# Side-chain swaps in a minibinder against a PIN family toxin

The target was a putative PIN family toxin component of a Bacteroidota toxin-antitoxin system.

Target sequence: MRIVIDTNLWISALFSYSLRQRLESIIGNEQIAILASDELLNEVKEVAQRPNLQKYVKPDLAALFLEVLSRRVDLIEVNSEVQVCRDPNDDFLLALCKDGKADLLITGDKDLLIIGAFENTKIVNLSSFEGILSG

Starting binder: NRRRRRRRRFREFLSGGFENAEDLLEIFPFFYEDFEEAVEEYLEELQRRGGGRRFSEEELEEIKEEFMENFESLMRFILRLFERRRRRQ

A model of the two together, with the target as the first chain:
Amino acid sequence: MRIVIDTNLWISALFSYSLRQRLESIIGNEQIAILASDELLNEVKEVAQRPNLQKYVKPDLAALFLEVLSRRVDLIEVNSEVQVCRDPNDDFLLALCKDGKADLLITGDKDLLIIGAFENTKIVNLSSFEGILSG
Amino acid sequence: NRRRRRRRRFREFLSGGFENAEDLLEIFPFFYEDFEEAVEEYLEELQRRGGGRRFSEEELEEIKEEFMENFESLMRFILRLFERRRRRQ
């Protein structure tokens, strides 16, 4: 199973104990390949380094997290151009799903969830994904 | 000078060093110390700016403990990510 986890879920893992526990089940599952791209990792880096978060996520901690994450994910070279999302800044996630042949995109973004599916990728929230795994 | 050595080891890690989780664990105390200092600074600022509310010493220690427990969980999560990394040959 090949999945993409959106930026905000990675950022939430820096702060939320309960979300972190839920993601831990995913990262420990040998049947799941977690896909990312340079664009996705760069967005995680940029959000993690925002000044309003620096009180809790110091630059060295953000650097540690991003380095470890980059070694964990399957890095996909993204060449497709996609123009689907209401916010064009999110099109890179769908391009990653297309070029990475993702089965699922896991996101809390309502604009992405409304799309429901893009080519061979289902767009689901974390709760729906957990239901698929236990299912 | 353990803190200086750990900072050097962390920079080595960022440059692609470290082959195993044991080496990564050597630098974790640097992050715990750094985070604890940040929490203490935050609690001092909160006490100064808290809209007139003052926390007791016991309340502050409980809040700090909650931050440190959550941080320990984060460091374990980072370790789990590293343990499941794509291995270099």

All structures and binding outcomes here were computed, and none was tested experimentally.

## Round 1: F13D+F77V

With F13D+F77V, predicted association deteriorated sharply. In the parent sequence, the best design so far, binder Phe13 in helix 1 lay against target Leu64, Glu67, Val68 and Arg71. Binder Phe77 in helix 3 covered target Ala13, Arg20, Leu23, Glu24 and Ile27. The discarded variant could not be docked reliably. Aspartate may have repelled the target's Glu67, and valine may have left a cavity.

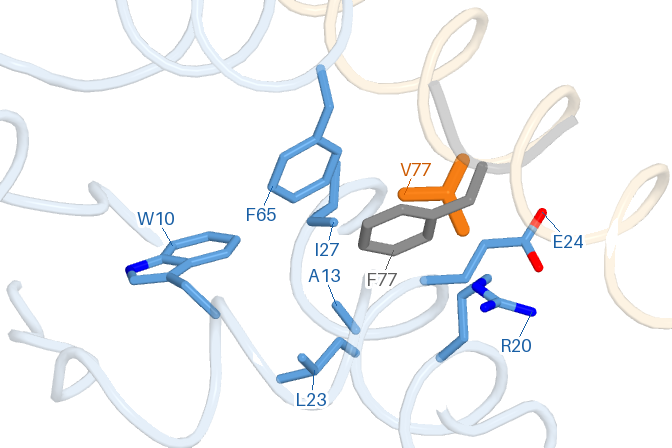
Binder F77V (old side chain gray, new orange) among target residues (blue), including Ala13, Arg20 and Ile27. Dashes in these pictures mark polar contacts in a single prediction; some don't hold up in repeat predictions, and the text doesn't count them.

## Round 2: L14M+L81N

The L14M+L81N variant was predicted to bind far less tightly than the parent sequence and was dropped. Binder Leu14 had touched target Ala63 and Glu67, while Leu81 nestled among target Ile27, Phe65, Val68 and Arg72. No dependable complex emerged. Burying a polar amide in that largely hydrophobic site was a plausible cause, although the swaps were not separated.

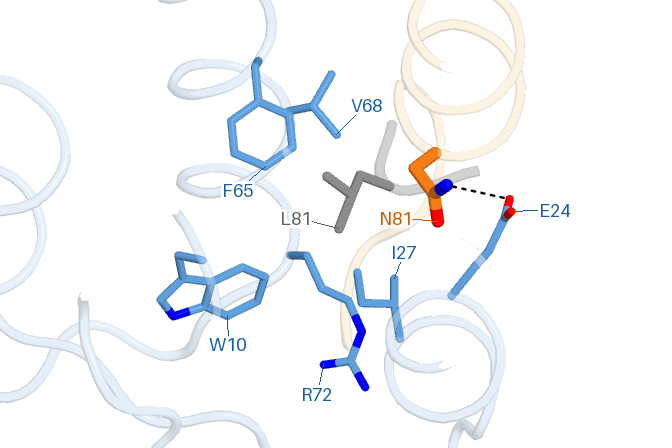
Binder L81N near target Ile27, Phe65, Val68 and Arg72.

## Round 3: F10H+L81F

Given F10H+L81F, the variant was expected to fall far short of the parent sequence, which was retained. Binder Phe10 in helix 1 had rested on target Asp60 and Leu64, whereas histidine only grazed Asp60. The binder's Phe81 reached target Trp10 and Leu69 but left Phe65, and its Phe13 lost several contacts. The ring at 81 may have been too bulky.

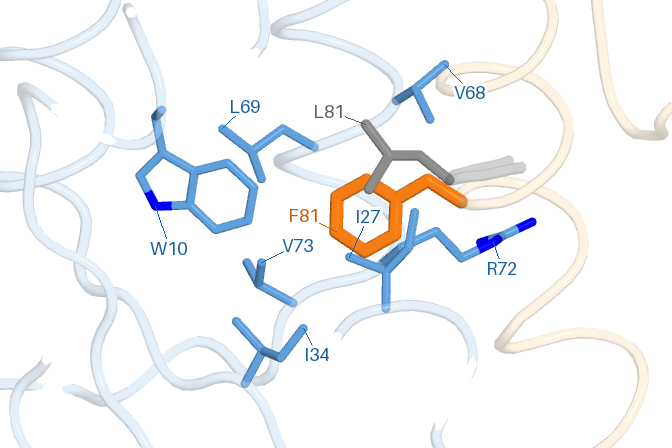
Binder L81F with target Trp10, Ile27, Val68, Leu69 and Arg72.

## Round 4: F77M+R86Y

The F77M+R86Y variant engaged the target much less strongly in the model and was rejected. Binder Met77 kept the phenylalanine's partners and added target Trp10 and Phe65, but a flexible chain may fill that site less well than a ring. Near the binder's C-terminus, Tyr86 lost arginine's salt bridge to target Asp74 and backbone hydrogen bond to target Arg71.

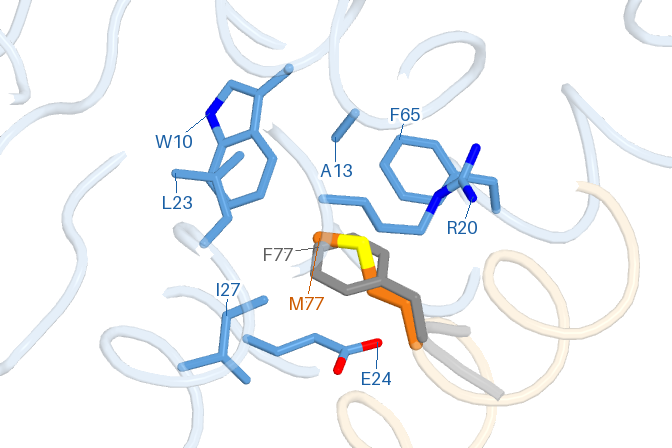
Binder F77M surrounded by target Trp10, Ala13, Arg20 and Phe65.

## Round 5: Y42L+F71M

Y42L+F71M diminished predicted affinity and was not kept. Binder position 42 in helix 2 had no stable target contact either way, and Met71 touched target Leu61 as phenylalanine had. These contacts did not explain the decline, although binder Phe18 replaced Phe13 against target Leu64, Glu67 and Val68.

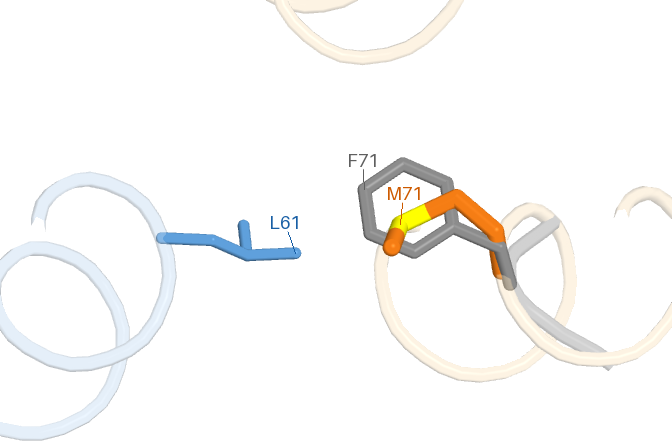
Binder F71M beside target Leu61.

## Round 6: F13Q+R85Q

With F13Q+R85Q, predicted association held about steady, and the parent sequence stayed. Binder Gln13 gave up the phenylalanine's contacts, while Gln85 still leaned on target Arg71. The binder's Leu14, Phe18 and Leu24 moved onto target Leu64, perhaps compensating. A ring at 13 therefore appeared dispensable here.

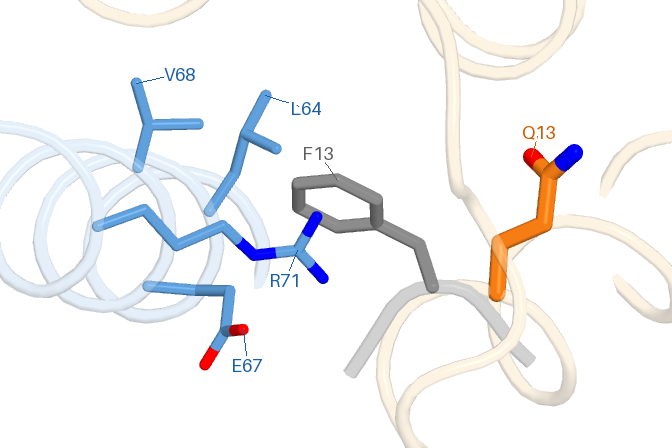
Binder F13Q near target Leu64, Glu67, Val68 and Arg71.

## Round 7: F10H+R85Q

The F10H+R85Q variant was predicted to bind about as well as the parent sequence and did not replace it. Binder His10 touched target Asp60 but not Leu64, which binder Phe18 now covered, and Gln85 again met target Arg71. This tolerance of histidine made L81F the likelier liability in round 3.

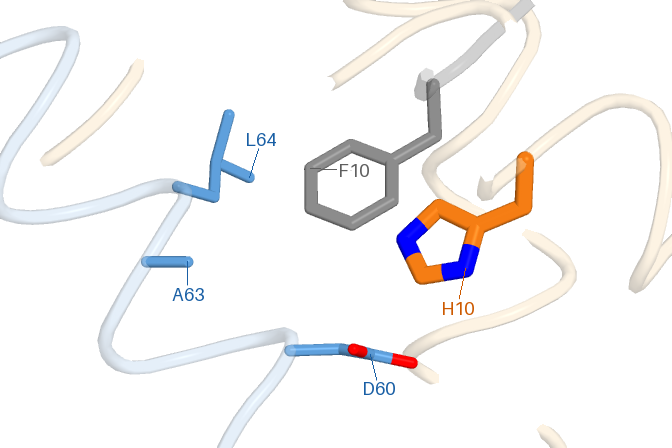
Binder F10H with target Asp60, Ala63 and Leu64.

## Round 8: R84T+R86L

Given R84T+R86L, the variant was expected to roughly equal the parent sequence, which remained in place. Binder Thr84, late in helix 3, still touched target Gly28 and Arg72 but lost arginine's salt bridge to Glu30. Binder Leu86 lost the bridge to target Asp74. Both ion pairs thus seemed expendable, as exposed ones often are, shifting suspicion in round 4 toward F77M.

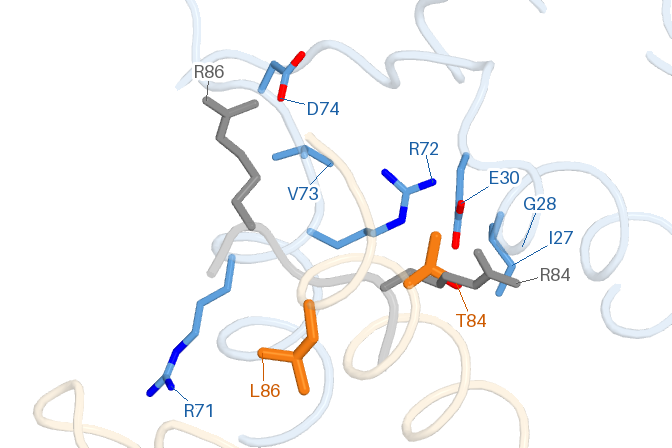
Binder R84T+R86L near target Gly28, Glu30, Arg72 and Asp74.

## Round 9: F10W+F82S

The F10W+F82S variant engaged the target far less strongly in the model and was discarded. Binder Trp10 kept target Leu64 but traded Asp60 for Ala63. In helix 3, Ser82 scarcely reached target Val68, which phenylalanine had covered, and binder Phe13 also left that valine. Uncovering this hydrophobic side chain, or crowding at position 10, could have been responsible.

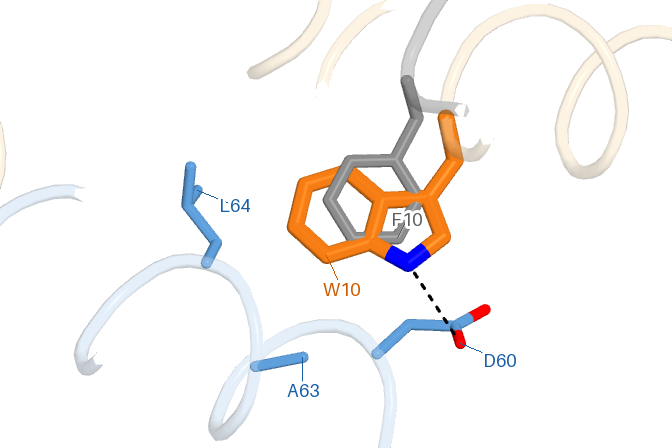
Binder F10W beside target Asp60, Ala63 and Leu64.

## Round 10: N70D+R84T

N70D+R84T left predicted affinity essentially intact and was not adopted. In helix 3, binder Asp70 formed a salt bridge with target Arg20 but lost asparagine's hydrogen bond to the backbone of target Phe15. Binder Thr84 gave up target Glu30, touched Ile27 and hydrogen-bonded to Arg72. The polar gains and losses may have cancelled.

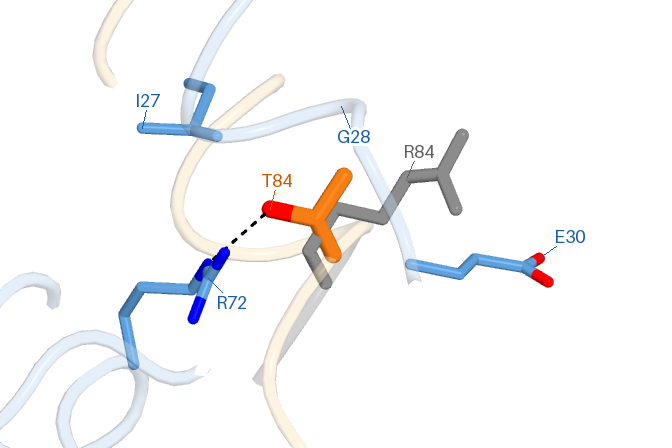
Binder R84T with target Ile27, Gly28, Glu30 and Arg72.

## Round 11: F35M+E45P

With F35M+E45P, predicted association deteriorated, so the parent sequence stood. Binder position 35 only brushed target Tyr56 with either side chain, and position 45 had no lasting target contact. Proline lacks the amide hydrogen that a helix needs, so it may have distorted helix 2 and weakened the interface indirectly.

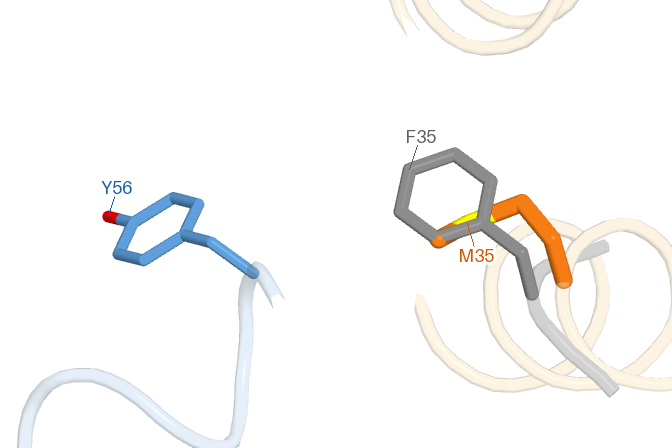
Binder F35M beside target Tyr56.

## Round 12: F31E+L74Y

The F31E+L74Y variant was predicted to bind far less tightly and was rejected. Binder Phe31 in helix 2 had covered target Asp60, Leu61 and Leu64, and Leu74 in helix 3 had fitted against target Leu14 and Arg20. No trustworthy arrangement was found. Glutamate plausibly brought an unwelcome charge near the target's Asp60, while tyrosine may have overfilled the leucine's space.

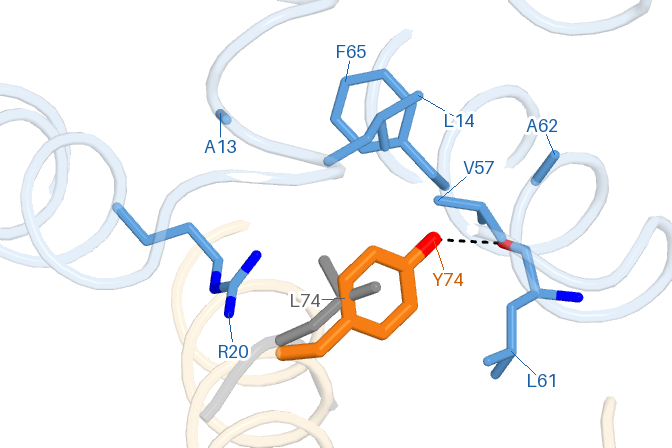
Binder L74Y among target Leu14, Arg20, Leu61 and Phe65.

## Round 13: F77W+R84T

Given F77W+R84T, the variant was expected to surpass the parent sequence in binding, and it became the new parent. Binder Trp77 kept target Ala13 and Arg20, exchanging Leu23, Glu24 and Ile27 for the aromatic Trp10 and Phe65. Binder Thr84 touched target Ile27 and hydrogen-bonded to Arg72 through both side chain and backbone.

R84T had accompanied two neutral results, so tryptophan was the likelier contributor, though it was never tested alone. Methionine had also reached the target's Trp10 and Phe65, suggesting that the broad, rigid ring mattered more than reach.

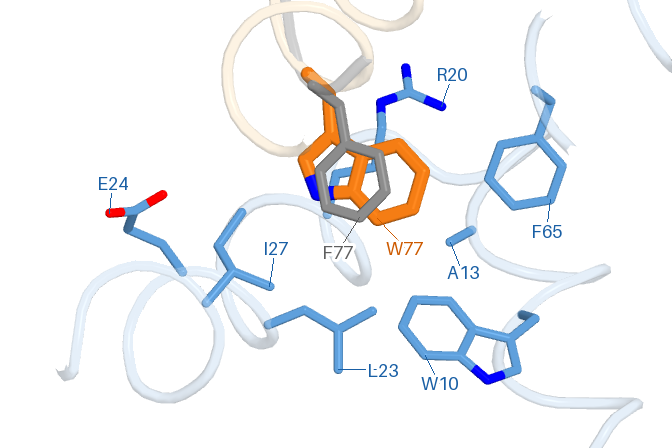
Binder F77W with target Trp10, Ala13, Arg20 and Phe65.

## Round 14: L24F+R80P

The L24F+R80P variant engaged the target much less strongly in the model than the new parent sequence and was dropped. Binder Leu24 had only skimmed target Leu64 and Val68, while Arg80 paired with target Glu24 and touched Ile27. The complex could not be modelled with confidence. Proline removed that charge and probably disrupted helix 3 between Trp77 and Leu81, though L24F may have contributed.

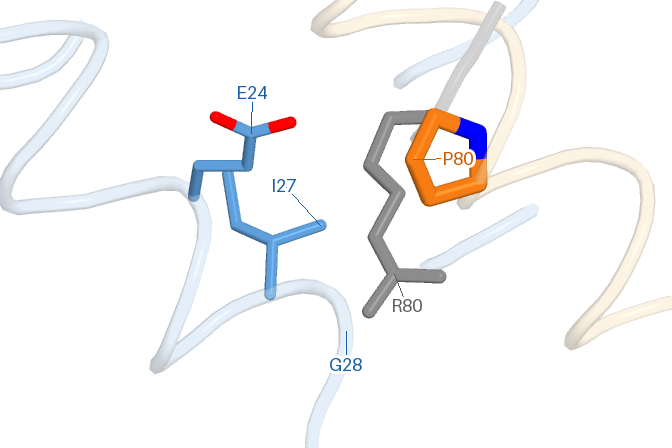
Binder R80P near target Glu24, Ile27 and Gly28.

## Round 15: G16E+T84Q

G16E+T84Q diminished predicted affinity and was not retained. Binder Gly16, in the loop after helix 1, had lightly touched target Glu67 and Arg71, whereas glutamate made no stable contact. Binder Gln84 kept target Ile27 and the backbone bond to Arg72 but lost threonine's side-chain hydrogen bond. That loss, or a loop reshaped without glycine, may explain the result.

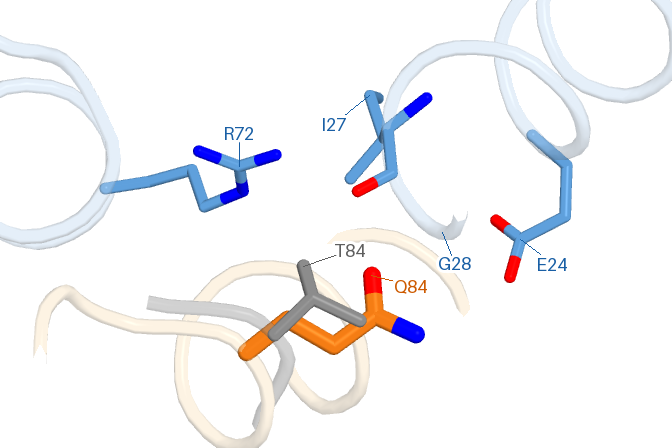
Binder T84Q with target Glu24, Ile27, Gly28 and Arg72.

## Round 16: F30L+R85A

With F30L+R85A, predicted association improved, and both swaps were carried forward. Binder Leu30 in helix 2 gave up phenylalanine's contact with target Asp60. Binder Ala85 still touched target Arg71 and Arg72, now without a positive charge, and binder Arg88 gained a hydrogen bond to the backbone of target Ile32.

Uncharged glutamine at 85 had brought no net gain in earlier pairings, so alanine's small size or helix preference may have mattered. The contribution of F30L remained unresolved.

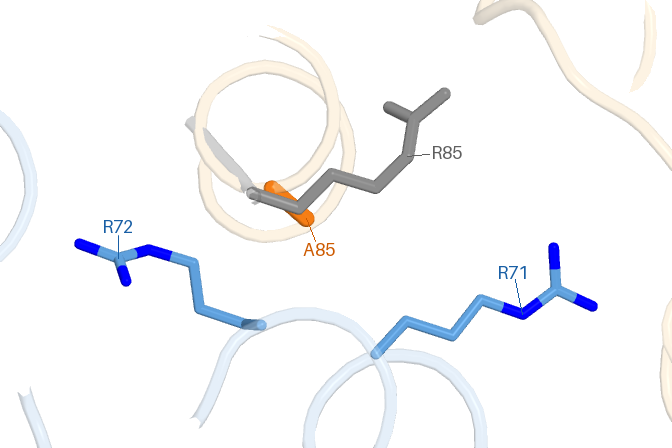
Binder R85A beside target Arg71 and Arg72.

## What the predictions favor

The best design carried F30L+F77W+R84T+R85A. It formed a confidently modelled interface and was predicted to bind far better than the starting binder.

Final binder: NRRRRRRRRFREFLSGGFENAEDLLEIFPLFYEDFEEAVEEYLEELQRRGGGRRFSEEELEEIKEEFMENFESLMRWILRLFETARRRQ

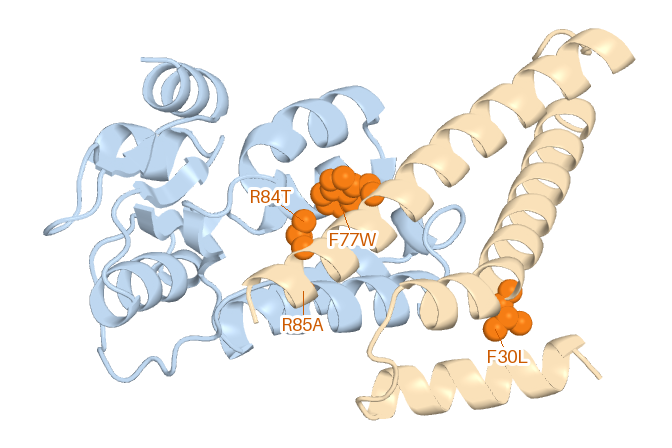
The final complex, with the target pale blue, the binder pale orange and the changed side chains as orange spheres.

Because swaps came in pairs, preferences at single positions remain inferences. The predictions favor an intact binder helix 3 with a hydrophobic face: Leu74 against target Leu14, a broad ring such as Trp77 against target Trp10 and Phe65, and Ile78 and Leu81 over target Phe65 and Val68. Binder Phe31 supplies nonpolar cover for target Leu61 and Leu64, while Phe10 and Phe13 appear more replaceable.

At the rim, the models favor polar partners for target Arg20 (binder Asn70 and Ser73) and Glu24 (binder Arg80), with small residues at binder 84 and 85 beside target Arg71 and Arg72. The starting salt bridges from binder 84 and 86 appear optional.

The predictions argue against prolines within the binder's helices, aspartate at 13, glutamate at 31, smaller or more flexible side chains at 77, bulky rings at 74 or 81, and polar residues at 81 or 82.